# Fitting an antibody to the helices of cytochrome c oxidase assembly factor 4 homolog

This site, on a tetrapod cytochrome c oxidase assembly factor 4 homolog, mixes greasy and aromatic side chains with charged ones. A binder must cover the first kind without stranding the second away from water.

Target: MSGPSPQGHNWNRKSEDEEDPFDQMILSTGCATFHYAVQECMAENQDWRKCQLQVQAFRDCMKEHQKQRTEELQKRQRLAQAKN

Starting antibody Fv: VH: EVQLVESGAEVKKPGASVKVSCKASGYDFVDSLMHWVRQAPGQRLEWMGWIMPLLNFTKYSQKFQDRVTITRDTSASTAYMELSSLRSEDTAIYYCARKDLIPVYDPSSGKHVRLMYWGQGTLVTVSS VL: QSALTQPASVSGSPGQSITISCTGTSSDPELLKYLSWFQQHPGKAPKLMLYDVSKRASGVSSRFSGSKSGNTASLTISGLQAEDEADYYCSSEGSKTPYVFGGGTKLTVL

Predicted complex (target, then binder):
């Protein structure tokens, strides 16, 4: 099951002067919708403690992506070692 | 065990900048809220700002916001604090401190808790 | 000056109990909700003693306790010992108040 889709959300943002490399990395993870939800909550509340649900959802998405990436890299390393 | 190791002591002239690093180990770097706090000799603790590495969000003390920049490098598990336009009154020990971003279950209390750990401090001396 | 106000000093004798107060600004009642206490010996980094007003950090003696009433948090040290002589800071972040430390309280054990 793939991660959340950015569909249904306007992701055609124009940075006034630059694109943020962190935002570009987030798009490649499938976690962009969760990232946006945190940003909206933080903008509305100005208090990260009031955004714990959104923060945890984004963090969990990012950690699941990193876990799958690590497992894929370890699998490739085992296959490369087994060839010799 | 959580460890925060700061860069070595620095001696600077007025008008220069200093950048202190704080390398973290023993926990997932993105699960932190990293504070920077300073203490001039014989003086109280002063909060300078924090960074949330997970989101690259920062907040700064009003006193320092025009001169301080806090950054991080997630691949190096390192946070940085840069203070510019140094004056003699910026002579202080600069600490990084890690607070849990997400509460952690503590079996001994049966509750989720947030703890805070400190680096060893970096002495920055600004010679007049 | 600070949004968290502490007395400059407190003293006590070995075996006694002492209390250090930390009073928040009434303009941000959230300030006392997640208040922490730190102990700092000379030349050392601060050490977390209590968090969320009354919860002890790992490895902290039960001689240290915390409470709040109204707009004032209190750190109580019972059975005072020589090694308790240190500076004590409260700290918090409110919904309207950025993270802040109290001015600190020097505890002298006589």
């Amino acid at each position: 099951m793939s991660g959340p889709s950015p569909q249904g959300h306007n992701w055609n943002r124009k940075s006034e002067d630059e694109e943020d490399p962190f935002d570009q990395m987030i798009l490649s993870t499938g976690c962009a919708t969760f990232h946006y939800a945190v940003q909206e909550c933080m903008a509305e509340n100005q208090d990260w403690r009031k955004c714990q649900l959104q923060v945890q959802a984004f963090r969990d998405c990012m950690k699941e992506h990193q876990k799958q990436r690590t497992e894929e890299l370890q699998k490739r390393q085992r296959l490369a070692q087994a060839k010799n | 065990e959580v460890q925060l190791v700061e860069s070595g002591a620095e001696v600077k002239k007025p008008g220069a900048s200093v950048k202190v690093s704080c390398k973290a180990s023993g926990y997932d770097f993105v699960d932190s809220l990293m504070h920077w706090v300073r203490q001039a000799p014989g003086q109280r603790l002063e909060w300078m700002g924090w960074i949330m590495p997970l989101l690259n969000f920062t907040k700064y003390s009003q006193k320092f916001q025009d001169r301080v920049t806090i950054t991080r490098d997630t691949s190096a598990s390192t946070a940085y604090m840069e203070l510019s336009s140094l004056r003699s009154e910026d002579t202080a020990i600069y600490y990084c401190a890690r607070k849990d971003l997400i509460p952690v279950y503590d079996p001994s209390s049966g509750k989720h808790v947030r703890l805070m750990y400190w680096g060893q401090g970096t002495l920055v001396t600004v010679s007049s | 000056q600070s949004a968290l106000t502490q007395p400059a000093s407190v003293s006590g004798s070995p075996g006694q109990s002492i209390t250090i107060s930390c009073t928040g600004t009434s303009s941000d009642p959230e300030l006392l909700k997640y208040l922490s206490w730190f102990q700092q010996h000379p030349g050392k980094a601060p050490k977390l003693m209590l968090y969320d007003v009354s919860k002890r950090a790992s490895g902290v003696s039960s001689r240290f306790s915390g409470s709040k009433s109204g707009n004032t948090a209190s750190l109580t040290i019972s059975g005072l010992q020589a090694e308790d002589e240190a500076d004590y800071y409260c700290s918090s972040e409110g919904s309207k108040t950025p993270y802040v430390f109290g001015g600190g309280t020097k505890l002298t054990v006589l």

All structures and binding outcomes here come from computer prediction, not measurement. Binder residues are marked VH or VL and numbered sequentially along each chain; unmarked residues are the target's. Each mutant is built on and compared with the current lead, initially the starting Fv.

## The helical face and W48

VH D31 forms salt bridges with R59 and K63, and VH L55 rests against V38 and F58. Would VH D31Q/L55P hold the target more firmly?

Result: No, less firmly, the prediction says. The pose shifts, with VH Q31 against R59 and VH P55 against V38, Q39 and M42. The salt bridges from VH 31 and VH D28 disappear, but neither mutation can be blamed alone.

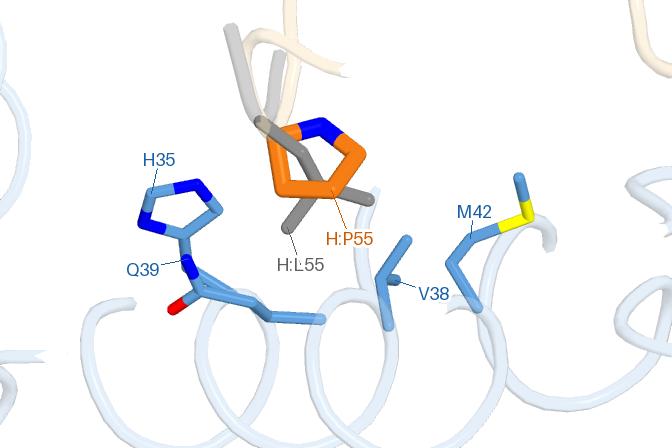
VH L55P near H35, V38, Q39 and M42, with the old binder laid onto the new pose (old side chain gray, new orange, target blue). Throughout, dashed lines are the polar contacts of just the one model drawn; a bond that most other predictions lack is treated as absent in the text.

VH F57 touches M42, and VH I102 touches Q56. Does VH F57L/I102V help, hurt or make no difference?

Result: It helps predicted binding and becomes the current lead. In a shifted pose, VH L57 meets W11 and M42, VH V102 meets Q52 and V55, and VH V30 and VH L54 reach F22. The smaller side chains may allow a closer nonpolar fit that outweighs losing the salt bridges to K63.

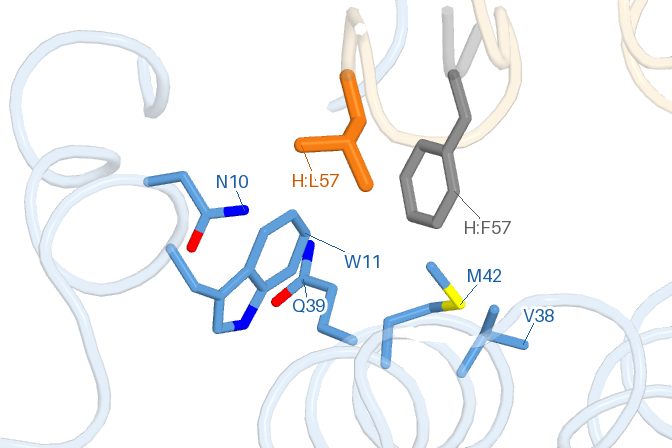
VH F57L beside W11, V38, Q39 and M42.

VH L33 and VH L101 both lie against W48, the latter also against V55. Say we introduce VH L33F/L101M: gain, loss or no real change?

Result: A predicted loss. VH F33 keeps W48, but VH M101 retains only V55. VH K99 and VH R114 also leave W48, with the lysine now near the like-charged R49. Poorer coverage of the tryptophan is a likely cause.

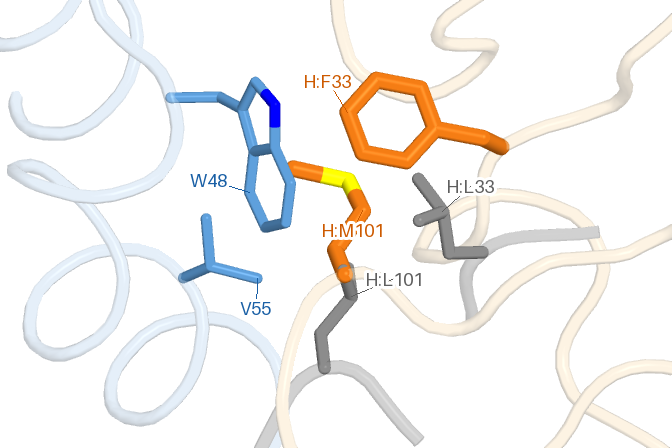
VH L33F/L101M with W48 and V55.

## Loop positions around the site

VH D100 only grazes W48, and VL E30 sits near the like-charged D47. Would ordering VH D100S/VL E30R give us a better binder?

Result: No, a far worse one by prediction, with no reliable pose. Reversing the charge beside D47 looks attractive, but R49 and K50 are nearby and might repel arginine. The aspartate could also be supporting its own loop.

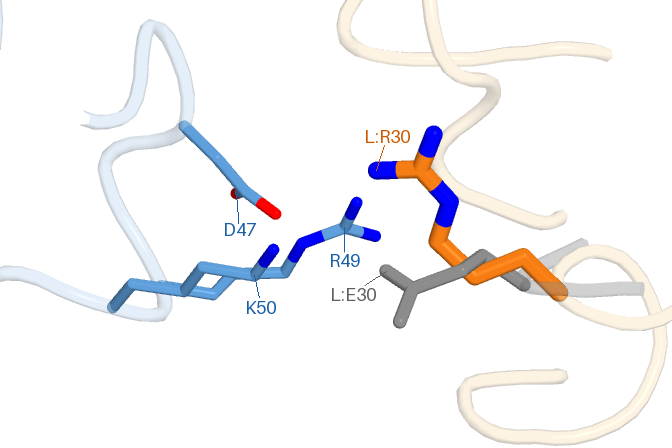
VL E30R near D47, R49 and K50, with the mutant laid onto the earlier pose.

VH L54 nestles among F22, H35, V38, V55 and F58. VH V102 touches Q52 and V55, and VL Y34 lies along R49. Would VH L54E/V102L/VL Y34N grip more firmly?

Result: No, the modelled grip is far weaker, and no trustworthy pose emerges. Burying glutamate in a largely nonpolar pocket is probably costly, though the other mutations may contribute.

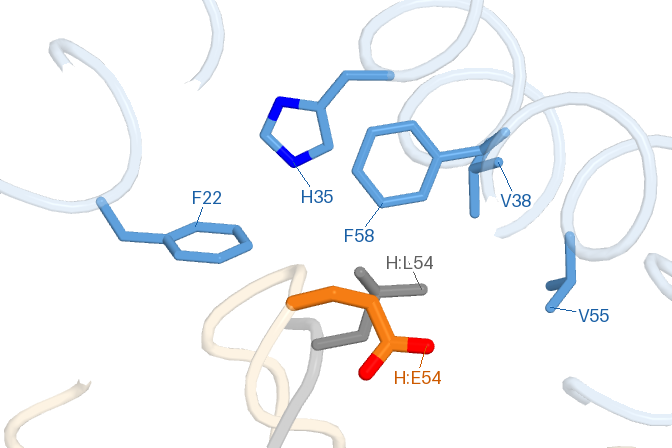
VH L54E among F22, H35, V38, V55 and F58.

Consider again VH V102, against Q52 and V55, and VL E30, near D47. Is VH V102W/VL E30R helpful, harmful or neutral?

Result: Very harmful in the prediction, which finds no convincing placement. Tryptophan may be too bulky here. However, both mutants carrying VL E30R fare badly, so the arginine is also suspect.

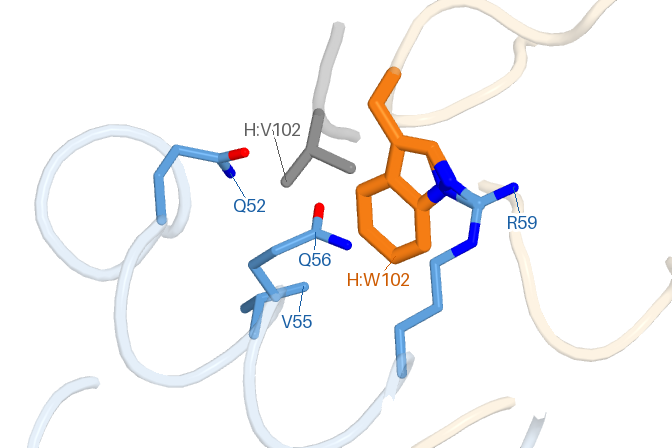
VH V102W beside Q52, V55, Q56 and R59.

VH L54 fills the pocket by F22 and F58, while VL Y34 contacts R49. Suppose we make VH L54K/VL Y34D: does binding rise, fall or stay put?

Result: Predicted binding falls sharply, and the pose is unresolved. Aspartate could in principle pair with R49, but lysine, like glutamate before it, brings charge into a pocket that seems to prefer hydrocarbon.

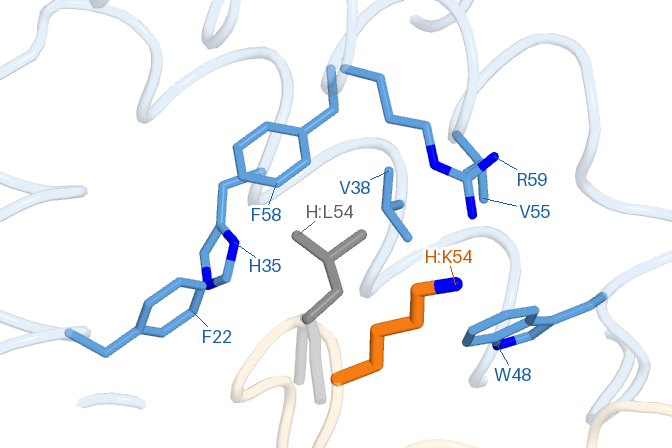
VH L54K with F22, H35, V38, V55 and F58.

VH L55 now covers H35, V38, Q39 and M42. VH D100 and VH P103 merely brush W48 and Q52, respectively. Is VH L55A/D100L/P103F a better binder to order?

Result: No, it is predicted to be much worse, without a dependable pose. Alanine offers little packing surface, and replacing the aspartate and proline may reshape CDR-H3. These effects cannot be separated.

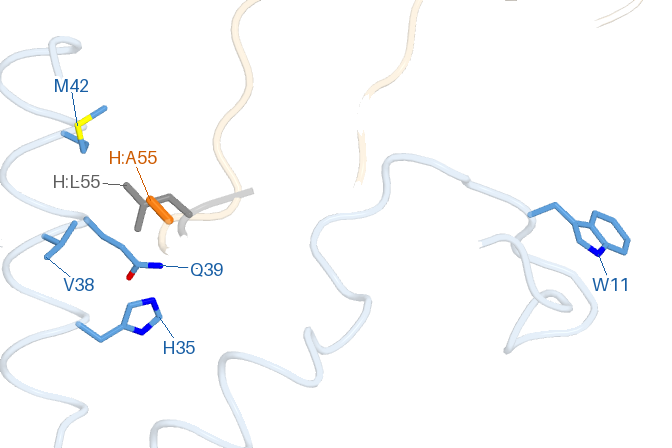
VH L55A facing H35, V38, Q39 and M42.

## The surroundings of R49

VH K99 and VH R114 flank W48, and the arginine hydrogen-bonds to Q52. VL L31 makes no lasting contact. Would VH K99Q/R114Q/VL L31V bind more firmly?

Result: Yes, more firmly as modelled, and it becomes the current lead. VH Q99 stays on W48, VH Q114 hardly touches it, and VL V31 remains off the target. VH L101 gains a backbone hydrogen bond to Q52, while VL E93 loses one to R49. Removing positive charge near R49 plausibly helps, although no mutation is tested alone.

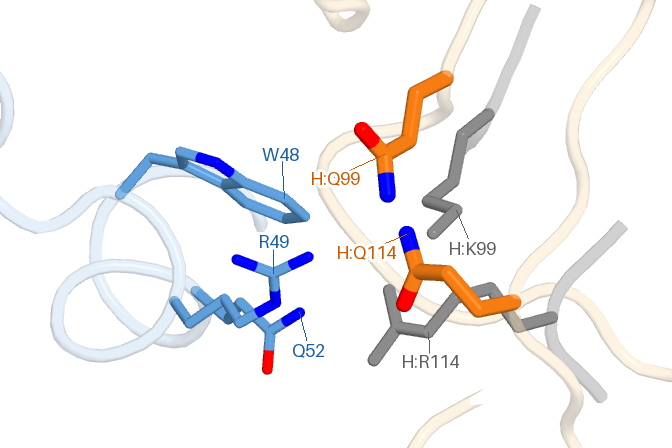
VH K99Q/R114Q near W48, R49 and Q52.

VH L33 leans on W48, and VH N56 just skims N12 and D20. How would you rate VH L33R/N56K: help, harm or neither?

Result: It harms predicted binding. VH K56 forms salt bridges with D20 and D23, but the pose shifts and VH L55 leaves H35. VH R33 still touches W48 while approaching R49, where repulsion may outweigh the new pairings.

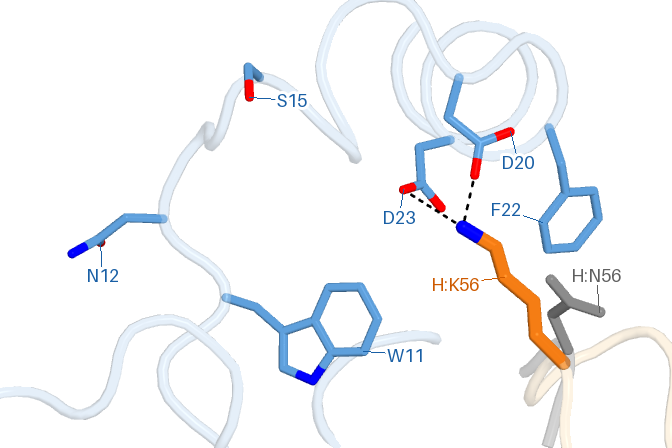
VH N56K near N12, D20, F22 and D23.

VH L55 spans H35, V38, Q39 and M42, while VL E93 lightly touches W48 and R49. Say we build VH L55I/VL E93R: gain, loss or little change?

Result: A large predicted loss, with no credible pose. Arginine would again put positive charge near R49. Isoleucine branches closer to the backbone than leucine and may also fit poorly.

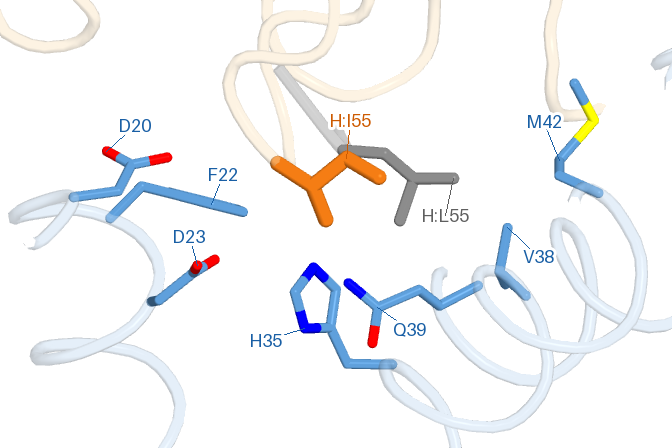
VH L55I near H35, V38, Q39 and M42, with the mutant laid onto the earlier pose.

## The R59 edge and neighboring contacts

VH D31 lies against R59 and forms a salt bridge with it. VH S109 and VH L115 have no stable target contact. Would VH D31L/S109T/L115S be a better binder?

Result: Yes, a better predicted binder, and now the current lead. VH L31 packs against F58 and R59, suggesting that nonpolar contact can more than replace an exposed salt bridge. The other mutations stay off the target but could act indirectly.

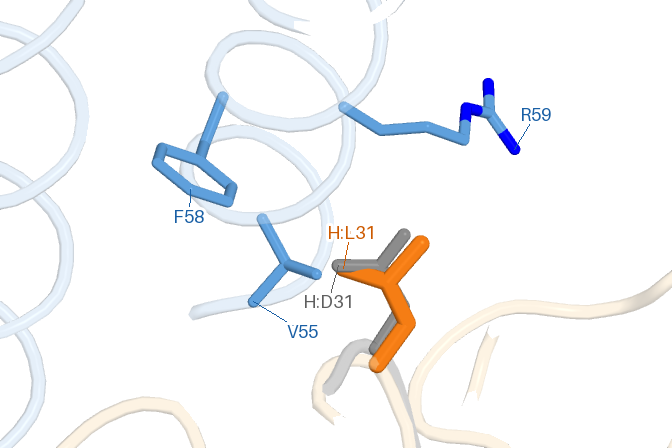
VH D31L beside V55, F58 and R59.

VH V102 rests on V55, and VL E93 now forms a salt bridge with R49. Would VH V102N/VL E93D hold on more tightly?

Result: No, about as tightly as before in the model, so the current lead stays. VH N102 hydrogen-bonds to R59 and the Q52 backbone, VH D28 pairs with R59, and VL D93 keeps the bridge to R49. Polar contacts may roughly offset the lost packing.

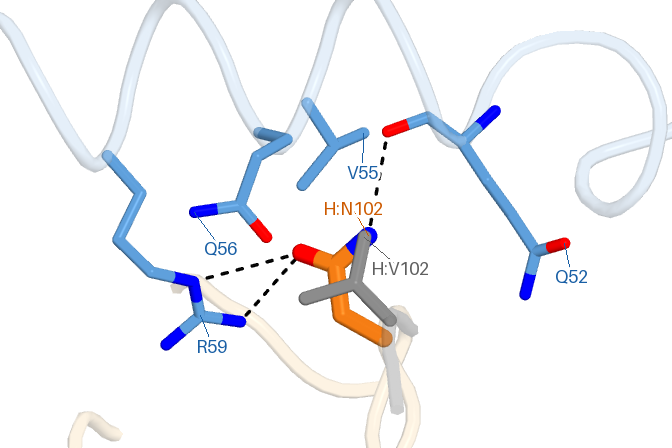
VH V102N with Q52, V55, Q56 and R59.

VH L33 contacts W48, VH L54 sits among F22, H35, V38 and F58, and VL S95 touches D47. Does VH L33F/L54S/VL S95R help, hurt or leave binding alone?

Result: It hurts predicted binding badly. VH S54 keeps F22 and the backbone hydrogen bond to H35 but loses V38 and F58. VH F33 adds M42, yet VH Q99 leaves W48, and VL R95 approaches the like-charged K50. An underfilled pocket and repulsion may both matter.

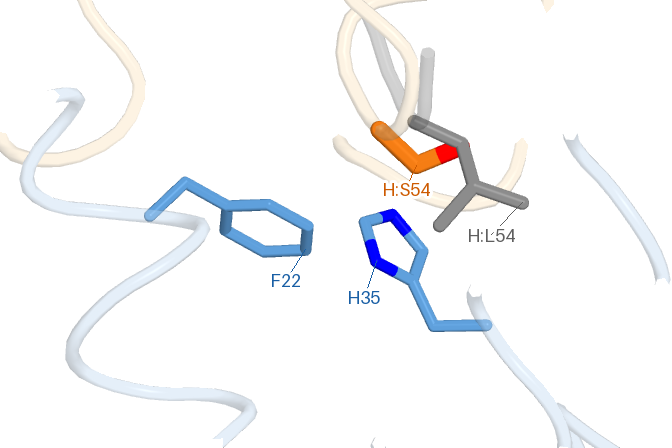
VH L54S with F22 and H35, with the old binder laid onto the new pose.

VH L31 meets F58 and R59, VL Y34 meets R49, and VL S95 meets D47. Suppose we try VH L31V/VL Y34N/S95T: gain, loss or no real change?

Result: No real predicted change, so the current lead stands. VH V31 adds V55, VL N34 still touches R49, and VL T95 hydrogen-bonds to D47. This tolerance suggests that VL Y34N was not the main problem when it accompanied VH L54E/V102L.

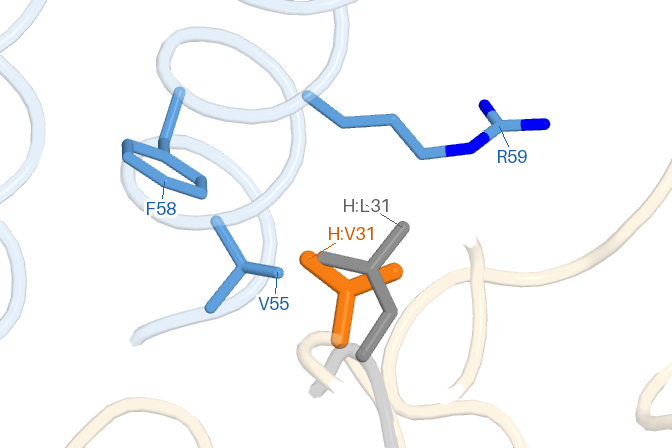
VH L31V beside V55, F58 and R59.

## What this target wants

The best design carries VH D31L/F57L/K99Q/I102V/S109T/R114Q/L115S and VL L31V. Its interface is confidently modelled, and its predicted binding is far better than the starting Fv's.

Final Fv: VH: EVQLVESGAEVKKPGASVKVSCKASGYDFVLSLMHWVRQAPGQRLEWMGWIMPLLNLTKYSQKFQDRVTITRDTSASTAYMELSSLRSEDTAIYYCARQDLVPVYDPSTGKHVQSMYWGQGTLVTVSS VL: QSALTQPASVSGSPGQSITISCTGTSSDPEVLKYLSWFQQHPGKAPKLMLYDVSKRASGVSSRFSGSKSGNTASLTISGLQAEDEADYYCSSEGSKTPYVFGGGTKLTVL

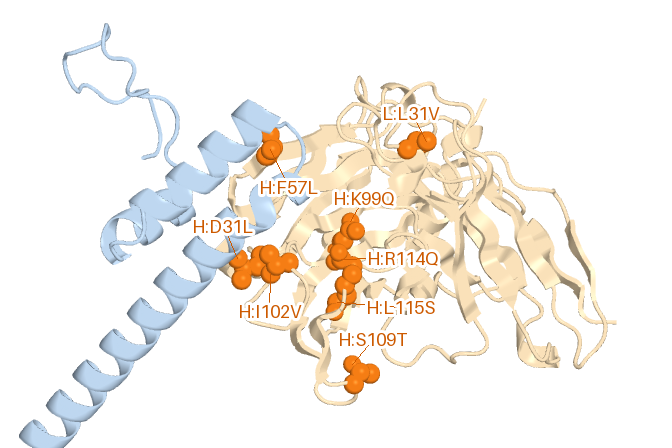
The whole final complex, with the target pale blue, the binder pale orange and side chains that differ from the start as orange spheres.

The predictions favor medium-sized nonpolar side chains along the helices: leucine at VH 54 for the F22/H35/V38/F58 pocket, at VH 55 and VH 57 over M42, and at VH 33 and VH 101 around W48. Leucine or valine suits VH 31 beside F58 and R59, and valine or asparagine suits VH 102. Near R49, they favor neutral glutamines at VH 99 and VH 114 and an acid at VL 93.

They disfavor charged or small residues at VH 54 and added positive charge near R49 and K50. Replacing VH L55 or VH D100 also looks risky. Because the mutations always come in groups, each of these preferences remains an inference.